# Mutational analysis of a nanobody designed against phosphoribosyl-ATP pyrophosphatase

The target is phosphoribosyl-ATP pyrophosphatase from Cutibacterium acnes.

Target sequence: MSKTFEELFAELAIKSQTRPAGSGTVEELDRGVHAIGKKIVEEASEVWMAAEHEGNERLAEEICQEIYHLQVMMIKQGLSLDDVYKHL

Starting nanobody, numbered sequentially along the chain: QVQLQESGGGLVQPGGSLRLSCAASGLTSSNMVLGWFRQAPGKEREFVAMILWGGSATDYADSVKGRFTISRDNGKNTVYLQMDSLKPEDTAVYYCAALESVTPGFRNPEMYSSWGQGTQVTVSS

Folding the sequences together gives this model.
């Protein structure tokens, strides 16, 4: 079953509050803005390389990872979805 | 404008069950949140449960997890709070509330812009 952008964000927001043991999201949040930012930049390069060399299935996977890390940054900084959407 | 109306409160013995309903109108976005809060005499409003309006993501306060279930009626714009194994500590006015856009702060009542009138739940001891 596929998640939407909004459903994923709600799940990450919930995880930030419930803080389940062993959660990679909670670990990334606790490492802070610099660590999250590095993952965002790393994943942007993976998206680019996938588009150039690895085909659309890989590209879609990398875009999903980029979306995930962008959402982790939004959670870390306390943004709502509308805080971002209003700039679209 | 979001409008919310709670119903289903009442008196119940410890161990009993109640189902609260929140009839909602004016929710226009799938990223909105419908939450339940409660306020006992002399206490501040506290988070009980939430559901994402456009999906199935839910969360519960630790004090009610495993006993309460939030759900949504497809096509009727109604959210339910099924309350099982009720305890005297659950006695409170229960409020339905709407949050315009999901945020990590969804447990904070100050983030919610629209509120129902409340329904009294009393669990006799």
């Amino acid at each position: 079953m596929s998640k939407t952008f909004e459903e994923l964000f709600a799940e990450l927001a919930i995880k930030s509050q419930t803080r389940p043991a062993g959660s990679g999201t909670v670990e990334e949040l606790d490492r802070g803005v610099h660590a999250i930012g590095k993952k965002i930049v790393e994943e942007a390069s993976e998206v680019w390389m996938a588009a150039e060399h690895e085909g659309n299935e890989r590209l879609a996977e990398e875009i999903c990872q980029e979306i995930y890390h962008l959402q982790v940054m939004m959670i870390k900084q306390g943004l709502s979805l509308d805080d971002v959407y209003k700039h679209l | 404008q979001v409008q919310l109306q709670e119903s289903g409160g009442g008196l119940v013995q410890p161990g009993g069950s109640l189902r609260l309903s929140c009839a909602a109108s004016g929710l226009t976005s799938s990223n909105m949140v419908l939450g339940w809060f409660r306020q006992a005499p002399g206490k501040e409003r506290e988070f009980v449960a939430m559901i994402l309006w456009g999906g199935s993501a839910t969360d519960y306060a630790d004090s009610v997890k495993g006993r309460f279930t939030i759900s949504r009626d497809n096509g009727k714009n109604t959210v339910y709070l099924q309350m099982d194994s009720l305890k005297p500590e659950d006695t409170a006015v229960y409020y339905c509330a709407a949050l315009e856009s999901v945020t990590p702060g969804f447990r904070n009542p100050e983030m919610y812009s629209s509120w129902g009138q409340g329904t009294q739940v009393t669990v006799s001891s």

All structures and binding outcomes here are computed, and the verdicts describe the quality of a predicted interface that no experiment has tested.

## 1. Candidate G55Q

G55Q adds a polar side chain to a CDR2 glycine that only grazes target E7. Predicted binding is much weaker than for the starting design. The candidate cannot be placed reliably on the target, so its contacts are unknown; the loop may need glycine's small size or backbone freedom.

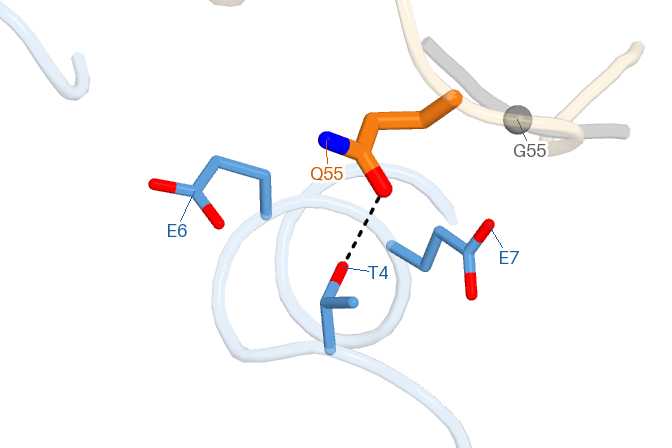
G55Q beside target T4, E6 and E7, with the old residue in gray, the new in orange and the target in blue. Throughout, dashed lines are the polar contacts of just the one model drawn; the text counts only contacts that most of the models share.

## 2. Candidate V102Y, F106L, R107Y

V102Y, F106L and R107Y all fall in CDR3. V102 rests against target F9, A10 and L81, F106 covers target A13, I14 and Q17, and R107 also meets Q17. This is a far poorer predicted binder, with no dependable binding geometry. Tyrosine may crowd the hydrophobic site around valine, although the other mutations could contribute.

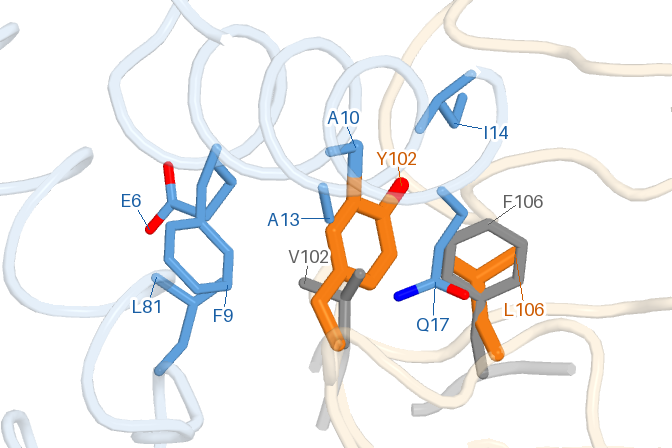
V102Y and F106L with target F9, A10, A13, I14, Q17 and L81.

## 3. Candidate N31L, D59S

N31L replaces a CDR1 asparagine that touches target L81 and hydrogen-bonds to target D82, while D59S shortens a CDR2 residue lying against target I14. Predicted binding weakens sharply, and the docking becomes uncertain. Leucine's side chain cannot hydrogen-bond and serine may not reach I14, so either could be responsible.

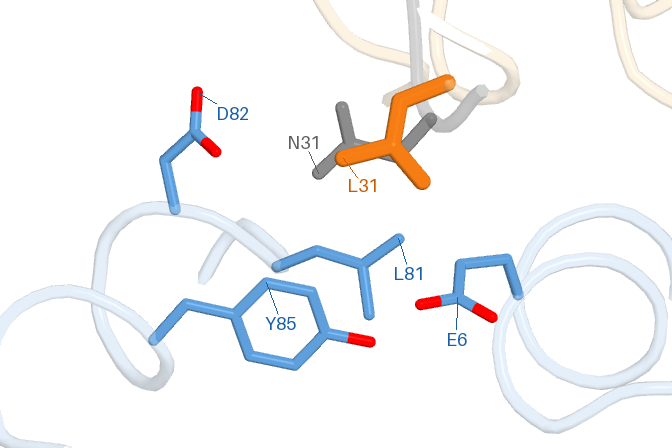
N31L near target L81, D82 and Y85.

## 4. Candidate V102Q, P104I

V102Q puts an amide where valine meets target F9, A10 and L81. P104I replaces a proline that contacts target I75 and G78 and hydrogen-bonds through its backbone to target Q17. The pair gives a much poorer predicted binder with no trustworthy orientation. Burying a polar group and freeing a proline-constrained backbone are both plausible costs.

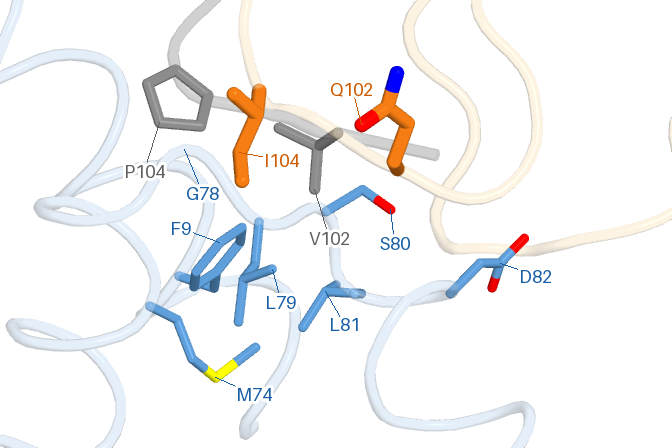
P104I and V102Q laid onto the earlier design's pose, near target F9, G78 and L81.

## 5. Candidate T58K, R107Y

T58K adds positive charge where CDR2 brushes target I14, and R107Y removes it beside target Q17. Predicted binding is weaker, though the drop is smaller than in the preceding candidates. The modelled complex is too uncertain to show which mutation matters.

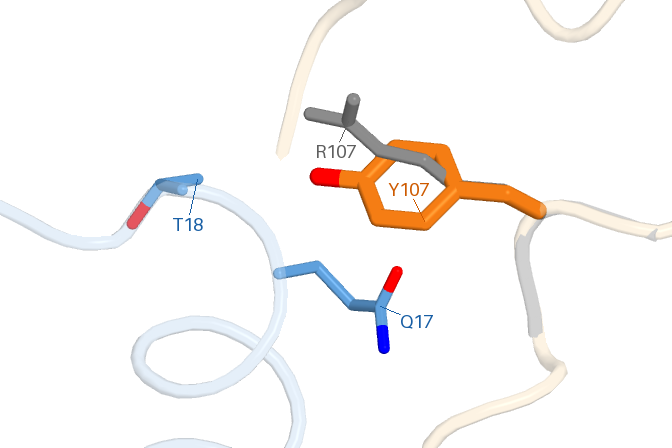
R107Y beside target Q17 and T18.

## 6. Candidate D59P

D59P substitutes proline for the aspartate against target I14. This mutation alone makes predicted binding far weaker, and no reliable complex emerges. Proline restricts the backbone and lacks an amide hydrogen, so it may distort the end of CDR2.

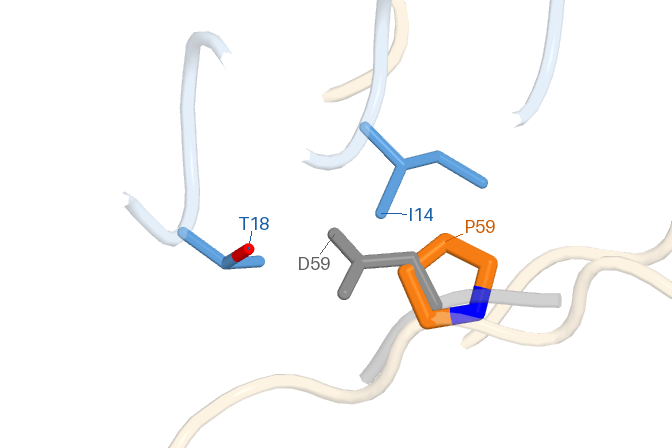
D59P beside target I14 and T18.

## 7. Candidate S56A, D59R, S101T

S56A removes a hydroxyl bonded to target E7, and D59R reverses the charge next to target I14. S101T adds a methyl to the serine that hydrogen-bonds to the backbone of target L81 and D82. The result is a much poorer predicted binder whose placement is unresolved. A lost hydrogen bond or crowding at either enlarged residue could explain it.

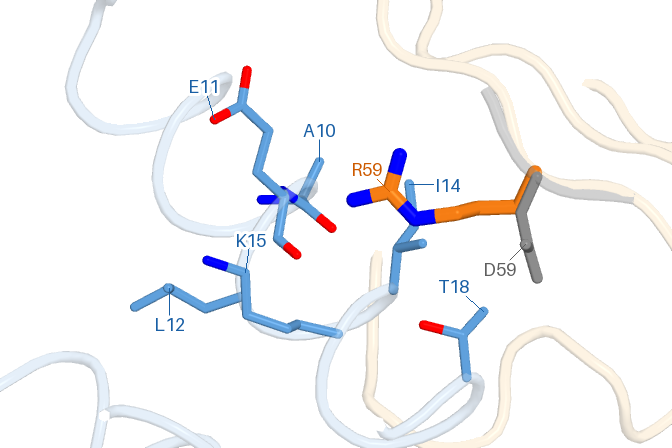
D59R laid onto the earlier design's pose, near target E11, I14 and K15.

## 8. Candidate V102I, T103S

V102I adds one carbon to the valine facing target F9, A10 and L81, and T103S trims the threonine on target S80. Predicted binding is stronger, and this candidate replaces the starting nanobody as the best design so far.

I102 retains valine's contacts, including a backbone-to-backbone hydrogen bond with target L81, and also reaches target A13. S103 stays against S80. Isoleucine probably fills the hydrophobic site more fully while preserving valine's branching near the backbone, although its effect is not separated from that of T103S.

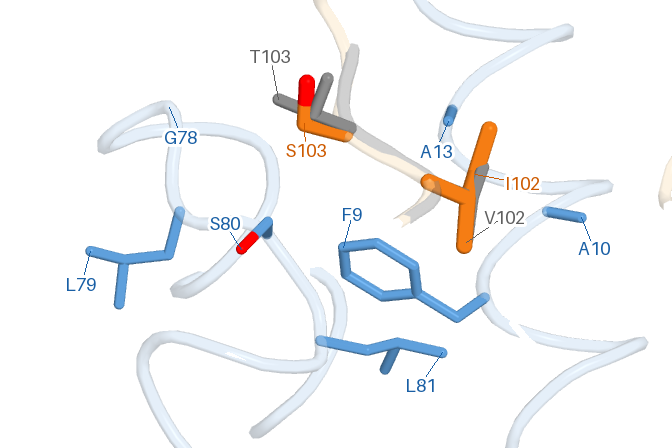
V102I and T103S with target F9, A10, A13, S80 and L81.

## 9. Candidate S101N, P104T

S101N enlarges the serine bonded to the backbone of target L81 and D82, and P104T replaces the proline contacting target Q17, I75 and G78. Predicted binding is far weaker than for the best design so far.

N101 bonds to target S80 and the D82 backbone, but not to L81. T104 touches target A13 and I75, giving up G78 and the Q17 bond. Between them, I102 loses target A13 and its backbone bond to L81, and S103 leaves target S80, suggesting that this whole stretch of CDR3 shifts.

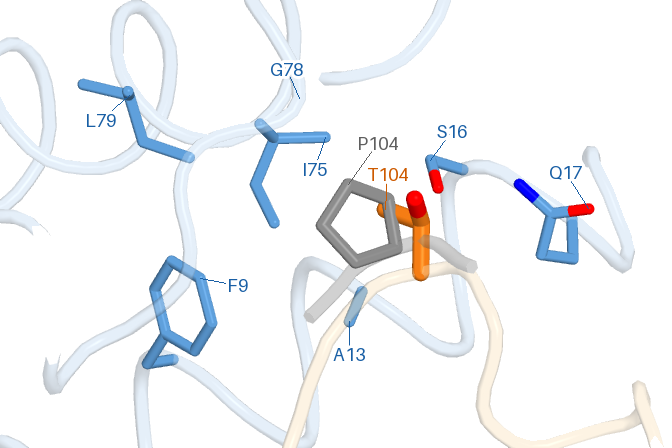
P104T among target A13, Q17, I75 and G78.

## 10. Candidate T58A, F106Y

T58A shrinks a residue in marginal contact with target I14, and F106Y adds a hydroxyl to the ring over target A13, I14 and Q17. The candidate is a better predicted binder, and both mutations are carried forward. Both positions keep their partners, while binder L52 loses contact with target E7, so the contacts do not explain the gain. Tyrosine may suit a surface where hydrophobic residues border a polar glutamine.

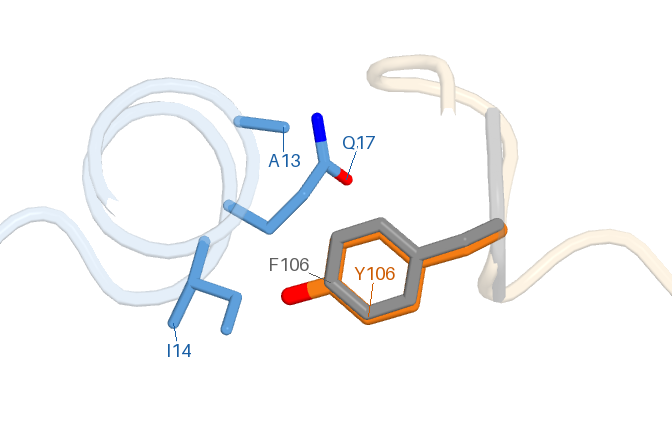
F106Y over target A13, I14 and Q17.

## 11. Candidate S101A, Y106E

S101A deletes the hydroxyl that engages the backbone of target L81 and D82, while Y106E puts an acid in place of the ring on target A13, I14 and Q17. Predicted binding is much weaker, with no well-defined complex. Alanine cannot supply those hydrogen bonds, and glutamate is probably a poor cover for a largely nonpolar patch.

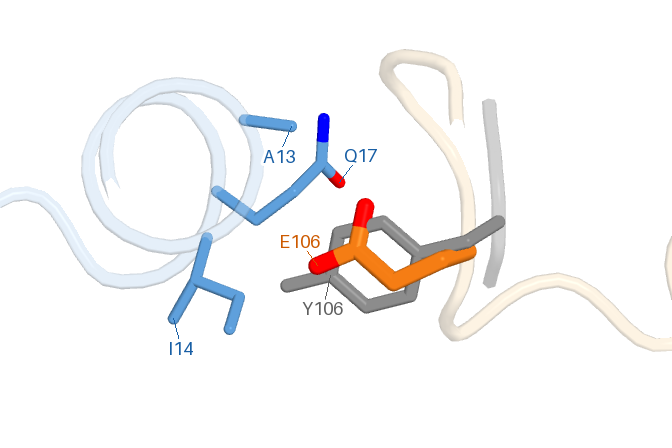
Y106E with target A13, I14 and Q17.

## 12. Candidate S101Q

S101Q lengthens the same serine beside target L81 and D82, this time with no accompanying mutation. It yields a far poorer predicted binder.

Q101 hydrogen-bonds to both the backbone and side chain of target D82, but not to L81. Binder I102 loses its backbone bond to target L81, N31 its bond to target D82, and D59 its contact with target I14, though P104 gains target A13. The longer side chain appears to displace its neighbours, so hydrogen-bonding ability alone seems insufficient here.

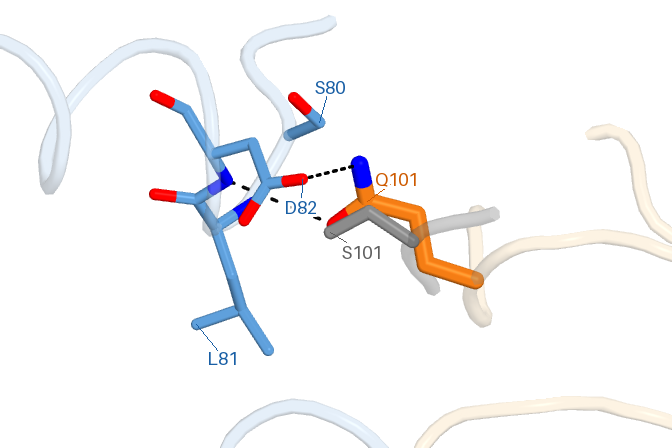
S101Q beside target S80, L81 and D82.

## 13. Candidate L52K, G55H

L52K introduces a charge where leucine touches target A10, and G55H adds a ring at the glycine skimming target E7. Predicted binding weakens greatly, leaving no credible docking. Lysine may be unfavorable against nonpolar A10, and histidine may disturb the loop as glutamine seems to in G55Q.

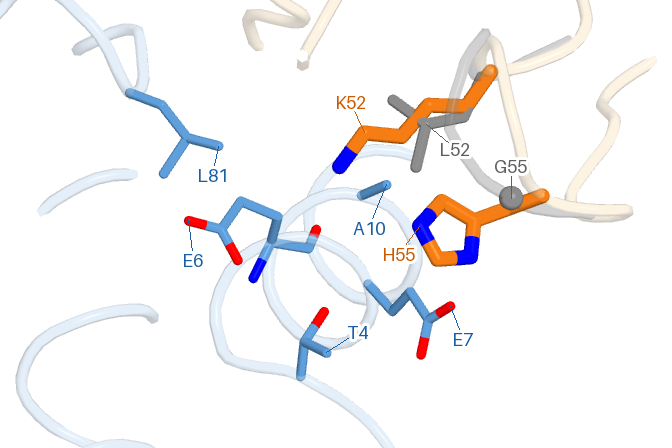
L52K and G55H laid onto the earlier design's pose, near target E6, E7 and A10.

## 14. Candidate L52Y

L52Y exchanges the leucine on target A10 for an aromatic residue. This is a better predicted binder and becomes the best design so far. Y52 still contacts A10, while binder Y106 slips off target A13. No added contact accounts for the improvement, though a broad ring may cover the small alanine more effectively.

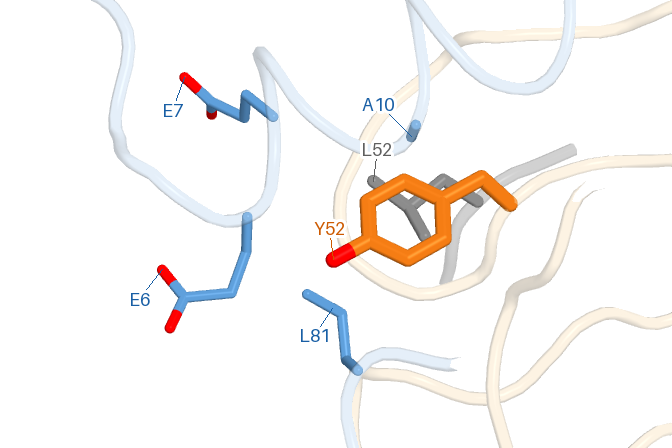
L52Y near target E6, E7, A10 and L81.

## 15. Candidate G54Q, I102L

G54Q alters a glycine that lightly touches target E7, and I102L moves the branch point of the side chain against target F9, A10, A13 and L81. Predicted binding is weaker. Q54 finds no lasting partner, L102 keeps the backbone bond but loses A13, and binder M50 loses a contact with target I14. Shape may therefore matter at 102 as well as hydrophobicity, though losing the glycine could also carry a cost.

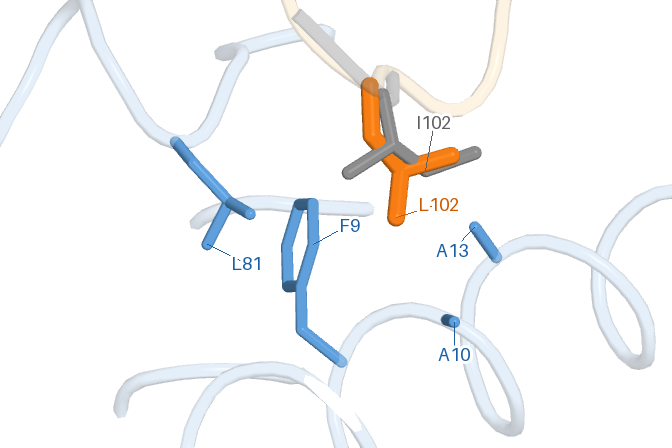
I102L among target F9, A10, A13 and L81.

## 16. Candidate Y52F, W53L, G105L

Y52F removes the hydroxyl from the ring on target A10, while W53L and G105L change residues with no consistent target contact. Predicted binding is stronger, and all three mutations are kept.

F52 now touches target E6 as well as A10. L53 still has no regular partner, and L105 only brushes target G78. The plain ring may sit more closely along the helix, but either leucine could also help by shaping its loop.

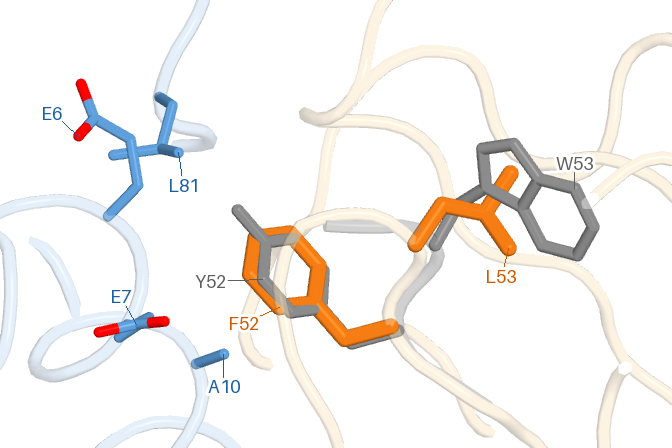
Y52F and W53L near target E6, E7, A10 and L81.

## 17. Candidate S101I, I102Q, Y106P

S101I removes the hydroxyl bonded to target L81 and D82, and I102Q makes the residue facing target F9, A10, A13 and L81 polar. Y106P replaces the ring that again spans target A13, I14 and Q17. The candidate is a much poorer predicted binder and cannot be positioned with confidence. Three central contacts change chemistry together, so no single cause can be assigned.

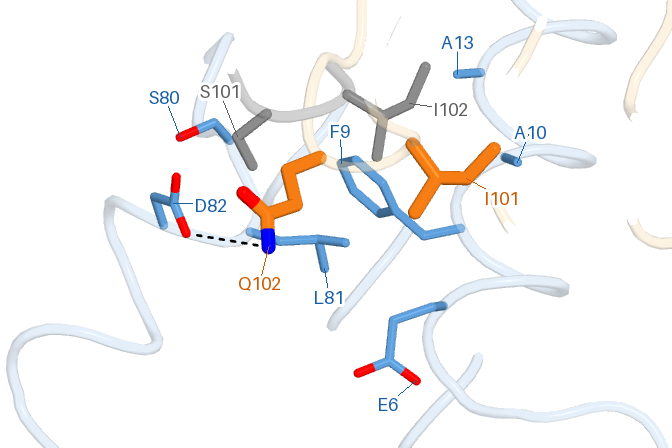
I102Q and S101I with target F9, A10, A13, L81 and D82.

## 18. Candidate N31H, Y106L

N31H changes the asparagine that now touches only target L81, and Y106L replaces the ring across target A13, I14 and Q17. Predicted binding is far weaker. H31 makes no persistent contact, and L106 retains only A13. Binder I102 also loses target A13, and R107 loses target Q17. Leucine seems too small to span the helix face as an aromatic ring does, although N31H may share the blame.

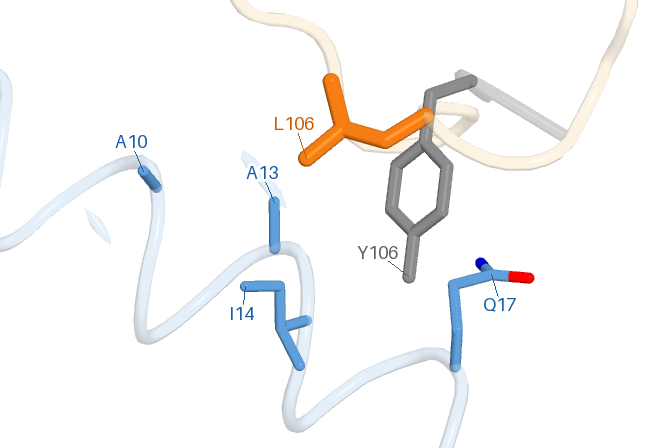
Y106L with target A10, A13, I14 and Q17.

## 19. Candidate I102F, Y106F

I102F enlarges the residue against target F9, A10, A13 and L81, and Y106F restores the original ring over target A13, I14 and Q17. Together they make a far poorer predicted binder.

F102 keeps its backbone bond but no longer packs against F9 or L81, whereas F106 retains all of tyrosine's partners. Binder M50 leaves target I14, and N31 regains its bond to target D82. The likelier cause is that an aromatic ring at 102 is too bulky to seat properly.

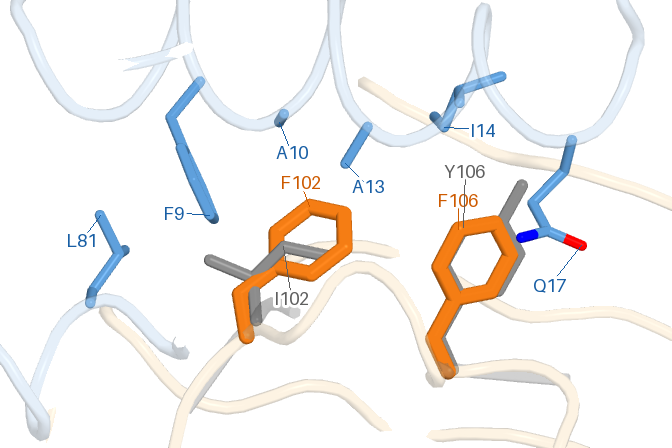
I102F and Y106F with target F9, A10, A13, I14, Q17 and L81.

## The resulting design and what the predictions favor

Candidate 16 is the best design overall and a far better predicted binder than the starting nanobody. It carries L52F, W53L, T58A, V102I, T103S, G105L and F106Y.

Final sequence: QVQLQESGGGLVQPGGSLRLSCAASGLTSSNMVLGWFRQAPGKEREFVAMIFLGGSAADYADSVKGRFTISRDNGKNTVYLQMDSLKPEDTAVYYCAALESISPLYRNPEMYSSWGQGTQVTVSS

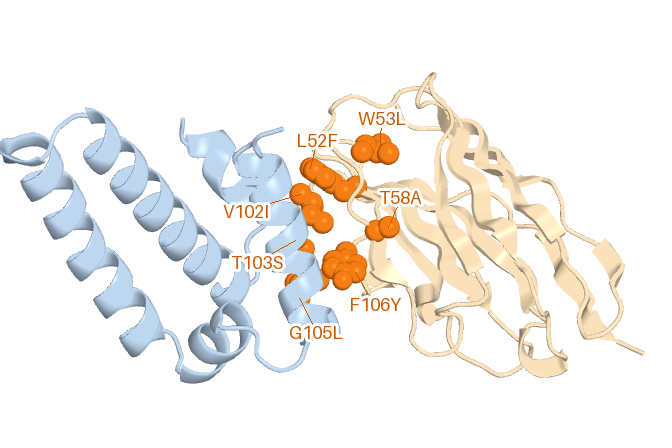
The final complex, with the target in pale blue, the binder in pale orange and side chains that differ from the start as orange spheres.

CDR3 carries most of the modelled interface. The predictions favor a small serine at 101 to hydrogen-bond with the backbone of target L81 and D82. At 102 they favor isoleucine, which fills the site formed by target F9, A10, A13 and L81 while its backbone pairs with that of L81. They also favor keeping proline at 104 against target I75 and G78, and an aromatic ring at 106, tyrosine in the best design, across target A13, I14 and Q17.

Around this core, the predictions favor an aromatic residue at binder position 52 over target A10. The best design also retains N31 against target L81, M50 and D59 against target I14, and R107 against target Q17.

The clearest mutations to avoid, each predicted to weaken binding alone, are G55Q, D59P and S101Q. Combined mutations argue less directly against polar or aromatic residues at 102, nonaromatic residues at 106, and other replacements of S101 or P104. Overall, the predictions favor modest refinements of hydrophobic fit that leave the hydrogen bonds to the target's backbone intact.